Student: An arginine sits on a helix of our target, a DUF3168 domain-containing protein from unclassified Autographiviridae, in a site it shares with tyrosines and other basic residues. The binder is a 75-residue minibinder.

Target: MARDVSNFIRISIPVSVLRTEPVHEAVKTLTAAAGGGTSWSADGAWFDSEDNLHSESVRVFVWNFHTDDYGKVDAAARQLVERLFEAGEKAVLKERNYDLGIAERARTVPGYAARMLFAPTKH

Starting binder: NEESPITEEDVEEKIDMLAIVAPDASQEEKEQVARAFLGKISGVKDPAKRWAITLAFLKEVAKNPDQIMKLLGLQ

Here is the predicted structure of the unmutated complex.
Amino acid sequence: MARDVSNFIRISIPVSVLRTEPVHEAVKTLTAAAGGGTSWSADGAWFDSEDNLHSESVRVFVWNFHTDDYGKVDAAARQLVERLFEAGEKAVLKERNYDLGIAERARTVPGYAARMLFAPTKH
Amino acid sequence: NEESPITEEDVEEKIDMLAIVAPDASQEEKEQVARAFLGKISGVKDPAKRWAITLAFLKEVAKNPDQIMKLLGLQ
């Protein structure tokens, strides 16, 4: 009964951006591609260059999925990141874990990575 | 772009996958292999087919991880 879904992608989305139709639809598409997802509420806090405290309500999404589904999940995740940039996000933290199921090699290298993706610069 | 351009995100992801199956390969070798592989599959638009080809390639790399340049004729 258990299915190996140790691959995952995790993306944090500001609540205000999540409510926009393009981002909301991209989240639904990614959730469908992965066969489900979980999410929780969180807050980020940071100081800007003028020592003003900022905080931001986010929803953290994680999608666990089987290796066979990687292609469609990856495509949907890239679309979500594009929609986030189009909605005005300057940077997106994308965390991922790969479990490729390749038995010819003992696993000694972590499959986890966290990447900060930056919106394209016009000029 | 009629042909999907190779993005740096694509390259970094393939480098990360190559690091799993060929952990002793140099960063330069992994980047060269990643770019060459992405170029060879640039015409495959279907994500499921692209992934199937990618997984098959990574399995071949895992069999001979010391010779990853040869798999794509780069050496």

Tutor: That arginine is the target's Arg78. Every complex here is a model, and every binding outcome is predicted rather than measured.

Student: What does Glu13→Gln/Ala62→Phe in the binder do to affinity?

Tutor: It reduces predicted affinity, and no reliable pose emerges. Glutamine lacks the charge Glu13 uses to pair with target Arg78 and Lys94. That may matter, but so may added bulk at Ala62, whose backbone hydrogen-bonds to target Arg105.

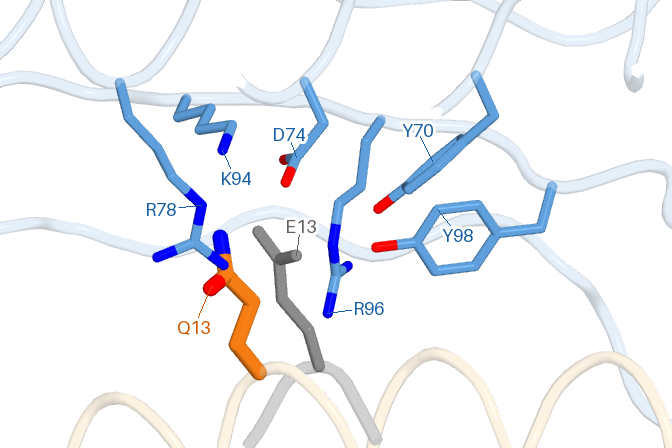
Glu13→Gln is overlaid on the earlier pose, old side chain gray and new orange, with target residues including Tyr70, Arg78 and Lys94 in blue. The close-ups each come from a single predicted structure, whose polar contacts are dashed; a bond that most other predictions lack is treated as absent in the text.

Student: Should Lys14→Leu/Ile20→Thr go into affinity maturation?

Tutor: Yes; it boosts predicted binding greatly, so both mutations carry forward. On the binder's first helix, Leu14 removes a positive charge beside target Arg78, while Thr20 trades isoleucine's packing for a hydrogen bond to target Tyr98. Binder Asp16 also gains contact with that tyrosine. Less repulsion, better polar pairing or both could be responsible.

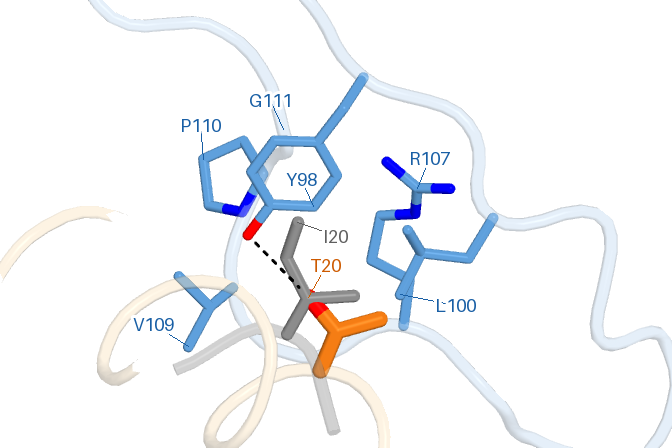
Ile20→Thr is shown with target Tyr98, Leu100 and Gly111.

Student: Is Met17→Val/Trp51→Asp worse at binding than the best design so far?

Tutor: Yes, it is predicted to be far worse, with no dependable pose. Binder Met17 and the third helix's Trp51 both rest against target Tyr70 and Leu100. A short valine and a charged aspartate probably cover that hydrophobic patch poorly.

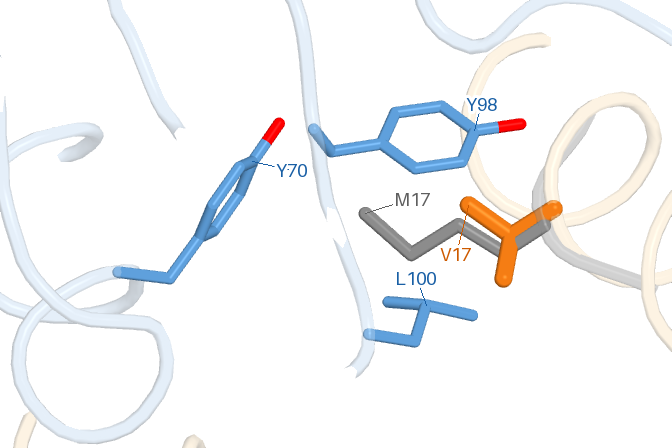
Met17→Val is overlaid on the earlier pose beside target Tyr70, Tyr98 and Leu100.

Student: Does Glu13→Asn/Met17→Trp weaken or strengthen the binder's grip?

Tutor: It sharply weakens the modeled grip. Asn13 loses the salt bridges to target Arg96 and Arg115. Trp17 still meets target Tyr70 and Leu100, but binder positions 16, 17 and 20 all lose their hydrogen bonds to target Tyr98.

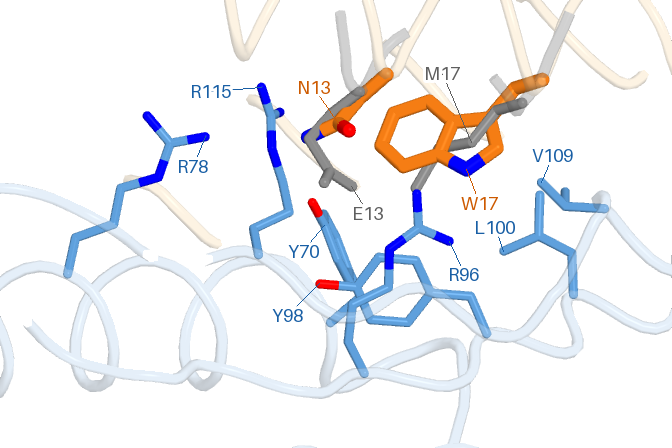
Glu13→Asn/Met17→Trp appears with target Tyr70, Arg96, Tyr98 and Arg115.

Student: How does Glu12→Arg/Glu13→Gly affect affinity?

Tutor: Predicted affinity falls steeply, and the binder's placement becomes uncertain. Glycine cannot make Glu13's salt bridges and may loosen the helix. Glu12 only grazes target Arg115, but an arginine there could be repelled.

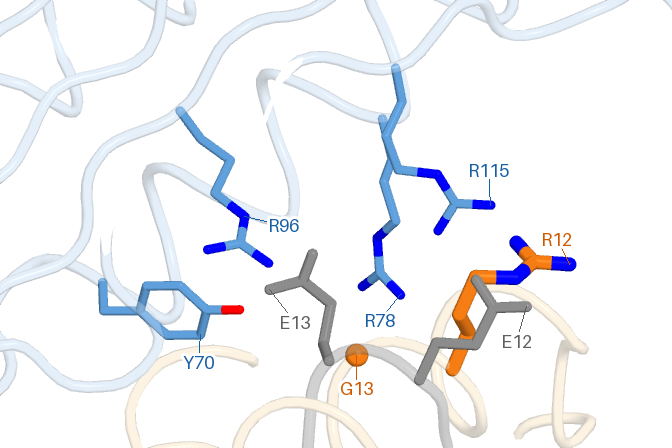
Glu12→Arg/Glu13→Gly is shown with target Tyr70, Arg78, Arg96 and Arg115.

Student: Should Met17→Gln/Thr20→Ile be kept?

Tutor: No; it seems to undermine binding in the model. Gln17 still touches target Tyr98 but gives up methionine's packing against target Tyr70 and Leu100. Ile20 offers nonpolar contact in place of threonine's hydrogen bond. Either loss could count.

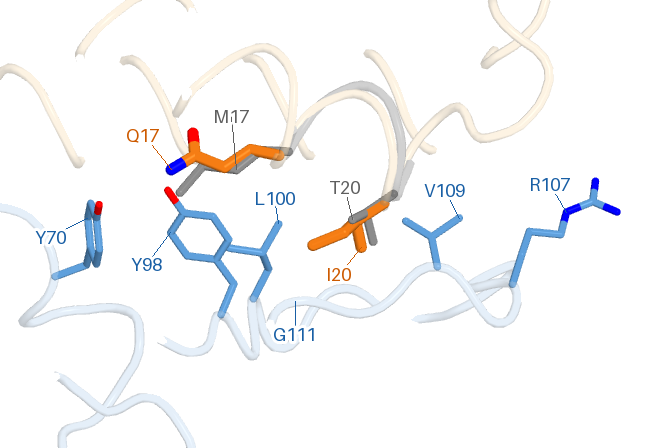
Met17→Gln/Thr20→Ile appears with target Tyr70, Tyr98 and Leu100.

Student: Is the Glu9→Ile/Asp10→Thr variant a worse binder or a better one?

Tutor: Far worse, by prediction, and without a trustworthy pose. Both first-helix acids form salt bridges with target Arg78, and Glu9 also reaches target Lys94. Neutral replacements presumably forfeit that attraction.

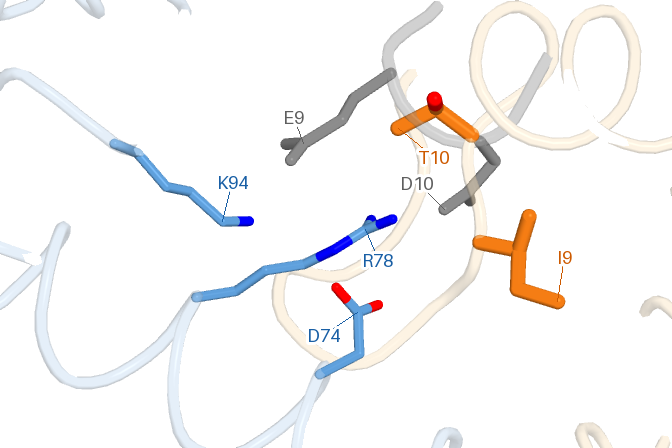
Glu9→Ile/Asp10→Thr is overlaid on the earlier pose near target Asp74, Arg78 and Lys94.

Student: Does Glu9→Ile/Leu58→Gly loosen or tighten the grip?

Tutor: It greatly loosens the predicted grip, leaving the pose unresolved. Again Glu9's charge goes. Leu58 only brushes target Leu100 and Ile102, though glycine there might destabilize the binder's third helix.

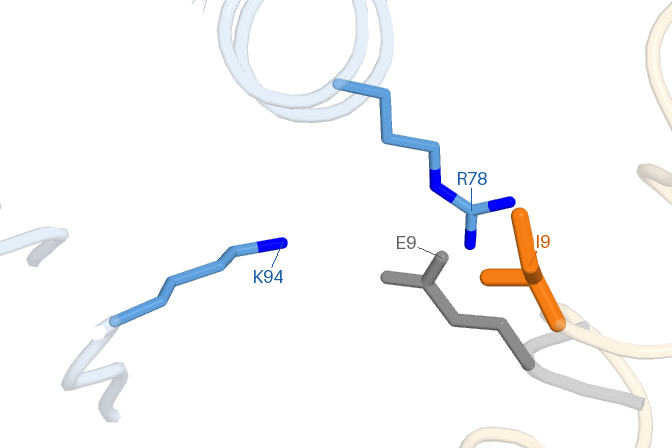
Glu9→Ile is overlaid on the earlier pose beside target Arg78 and Lys94.

Student: What does Glu3→Leu/Glu13→Asp do to affinity?

Tutor: It raises predicted affinity substantially, making this the best design so far. The shorter Asp13 loses a hydrogen bond to target Tyr70 and sits near the target's acidic Asp74, but it bridges to target Arg78 as well as Arg96 and Arg115. Binder Thr7 also gains a hydrogen bond to Arg78. This network plausibly explains the gain, although Leu3, in a loop with no lasting target contact, could contribute.

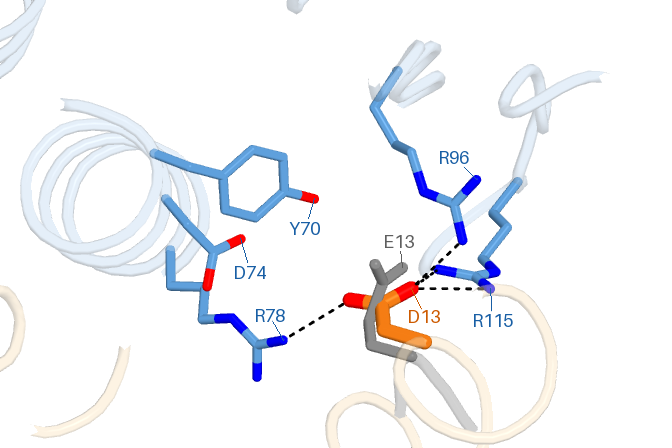
Glu13→Asp is shown with target Tyr70, Asp74, Arg78, Arg96 and Arg115.

Student: Should Glu9→Asp/Met17→Val/Pro23→Asn go forward?

Tutor: No; predicted binding suffers badly, with no convincing pose. Aspartate may fall short of Glu9's basic partners, and valine may underfill Met17's place against the target's tyrosines. Pro23 hardly meets target Arg105, but could shape its own loop.

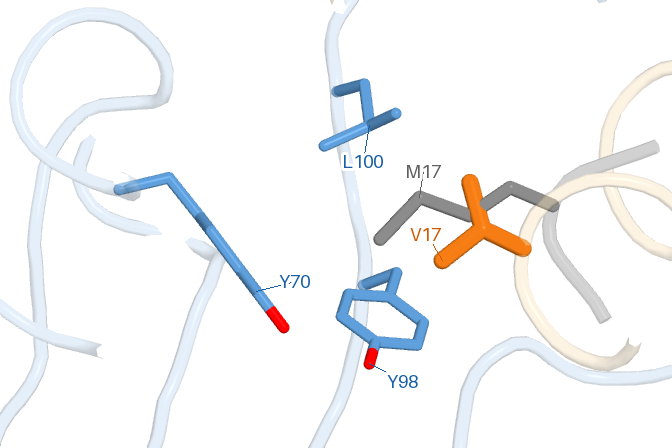
Met17→Val appears with target Tyr70, Tyr98 and Leu100.

Student: Does Phe37→His/Gly39→Gln bind worse than the best design so far?

Tutor: No, it is predicted to be about equivalent, and is not adopted. Neither second-helix position holds a target contact before or after. Binder Ala19 gains packing against target Val109, without evident benefit.

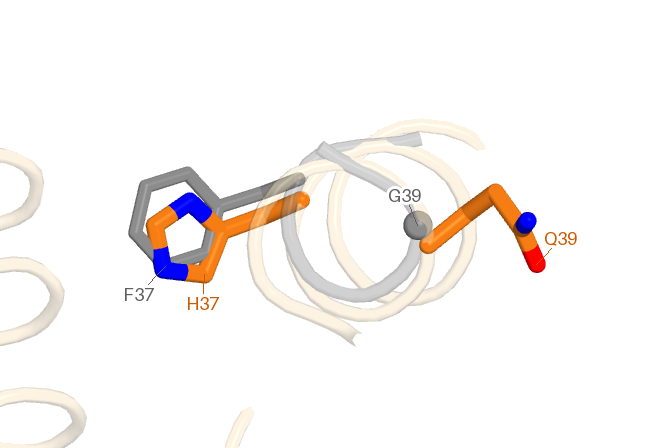
Phe37→His/Gly39→Gln is shown with no target residue close enough to draw.

Student: Does Glu9→Asp/Ala19→Gly/Val21→His weaken or strengthen the grip?

Tutor: It severely weakens the computed grip, and no clear pose emerges. Shortening Glu9 may strain its salt bridges, glycine may soften the helix, and histidine may disturb Val21's packing and backbone hydrogen bond with target Arg105. These effects cannot be separated.

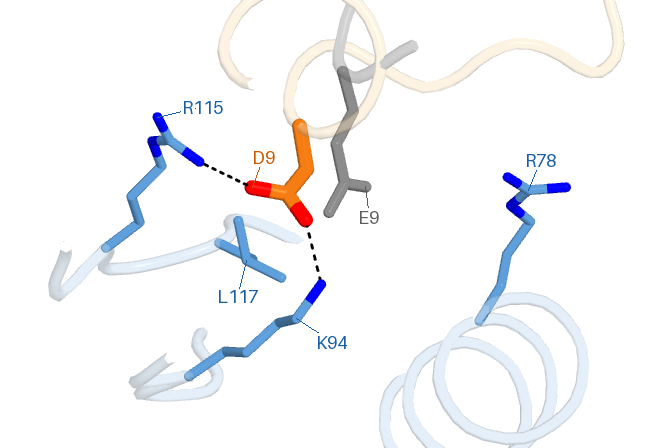
Glu9→Asp appears with target Arg78, Lys94, Arg115 and Leu117.

Student: What happens to affinity with Glu8→Lys/Phe37→His?

Tutor: Predicted affinity stays about the same, so the variant is set aside. Neither position steadily engages the target, before or after. Binder Val21 loses its hydrogen bond and Glu9 lies near target Asp74, apparently at little cost.

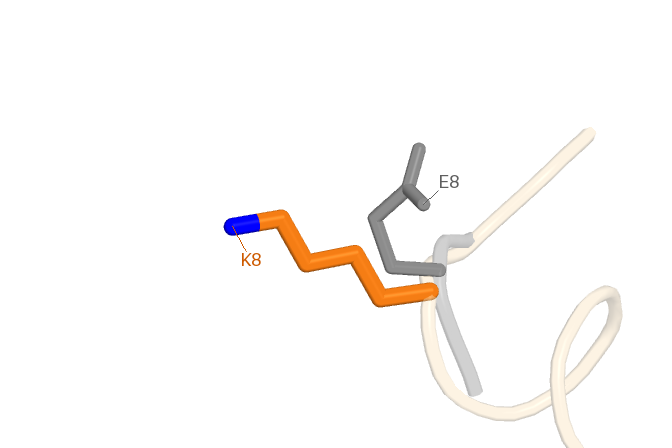
Glu8→Lys is shown with no target residue in drawing range.

Student: Does Glu9→Lys/Glu12→Ile/Asp13→Gly belong in affinity maturation?

Tutor: No; it is expected to damage binding heavily, and its placement is unreliable. The original acids together pair with target Arg78, Lys94, Arg96 and Arg115. Removing them and adding a lysine probably spoils the charge match.

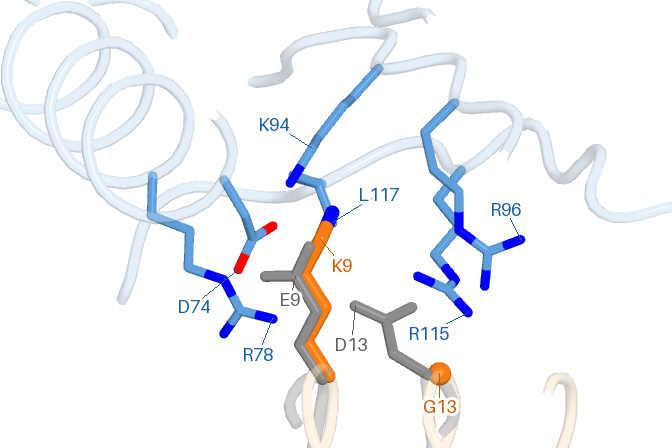
Glu9→Lys/Asp13→Gly is overlaid on the earlier pose with target Arg78, Lys94, Arg96 and Arg115.

Student: Is Thr7→Gln/Trp51→Tyr/Leu58→Phe worse than the best design so far?

Tutor: Yes, far worse in the predictions, with no settled pose. Trp51 hydrogen-bonds to the backbone of target Thr67 and lies against target Tyr70, Gly71 and Leu100, a fit tyrosine may not reproduce. Thr7's bond to target Arg78 and Leu58's contact with target Leu100 are also at risk.

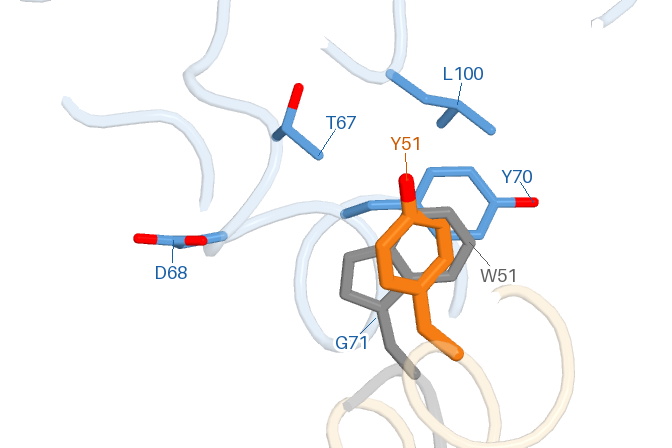
Trp51→Tyr appears with target Thr67, Tyr70, Gly71 and Leu100.

Student: Does Ser4→Ile/Phe37→His/Leu72→Ala loosen or tighten the grip?

Tutor: It tightens the predicted grip, and all three mutations are kept. They sit in a loop, the second helix and the fourth helix. None has a persistent target contact before or after, so the contacts do not explain the gain.

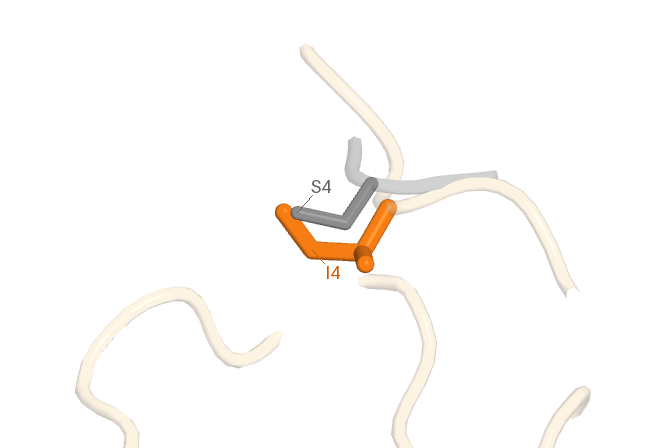
Ser4→Ile is shown with no target residue near enough to draw.

Student: What does Glu9→Gln/Asp10→Tyr do to affinity?

Tutor: It greatly reduces predicted affinity. Gln9 still touches target Leu117 and Tyr10 leans on target Arg78, but both positions lose their salt bridges. Packing apparently cannot replace charge here.

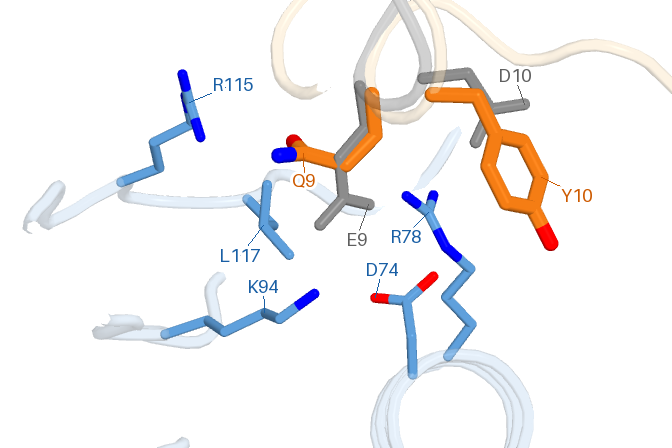
Glu9→Gln/Asp10→Tyr appears with target Arg78, Lys94 and Leu117.

Student: Should Asp16→Tyr/Met17→Ser/Pro47→Phe be taken forward?

Tutor: No; modeled binding is far poorer and the pose is in doubt. Tyrosine cannot make Asp16's salt bridges to target Arg96 and Arg115, serine lacks Met17's hydrophobic reach, and phenylalanine may crowd the spot where Pro47 meets target Ala75.

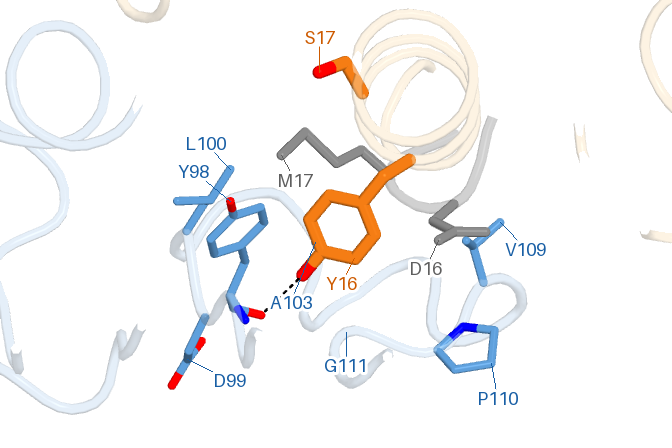
Asp16→Tyr/Met17→Ser is shown with target Tyr98, Leu100 and Val109.

Student: Which design is best overall?

Tutor: The one carrying Glu3→Leu/Ser4→Ile/Glu13→Asp/Lys14→Leu/Ile20→Thr/Phe37→His/Leu72→Ala. It is predicted to bind far better than the start, with a confidently modeled interface.

Final binder: NELIPITEEDVEDLIDMLATVAPDASQEEKEQVARAHLGKISGVKDPAKRWAITLAFLKEVAKNPDQIMKLAGLQ

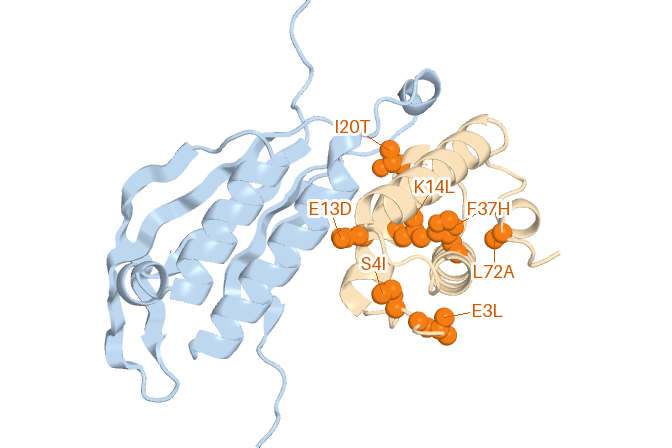
The final complex shows the target in pale blue and the binder in pale orange, with side chains that differ from the start as orange spheres.

Student: So what does this target want from a binder?

Tutor: The predictions favor an acidic first helix facing target Arg78, Lys94, Arg96 and Arg115: glutamate at binder positions 9 and 12, aspartate at 10, 13 and 16, and a neutral residue at 14. Alongside, they favor long, nonpolar Met17 and broad, aromatic Trp51 against target Tyr70 and Leu100, with Thr20's hydroxyl available to target Tyr98.

Because the mutations come in groups, each preference is an inference. Still, the models argue against neutralizing or reversing those acids, shortening Glu9, replacing Met17 or Trp51, or putting glycine into the helices that meet the target.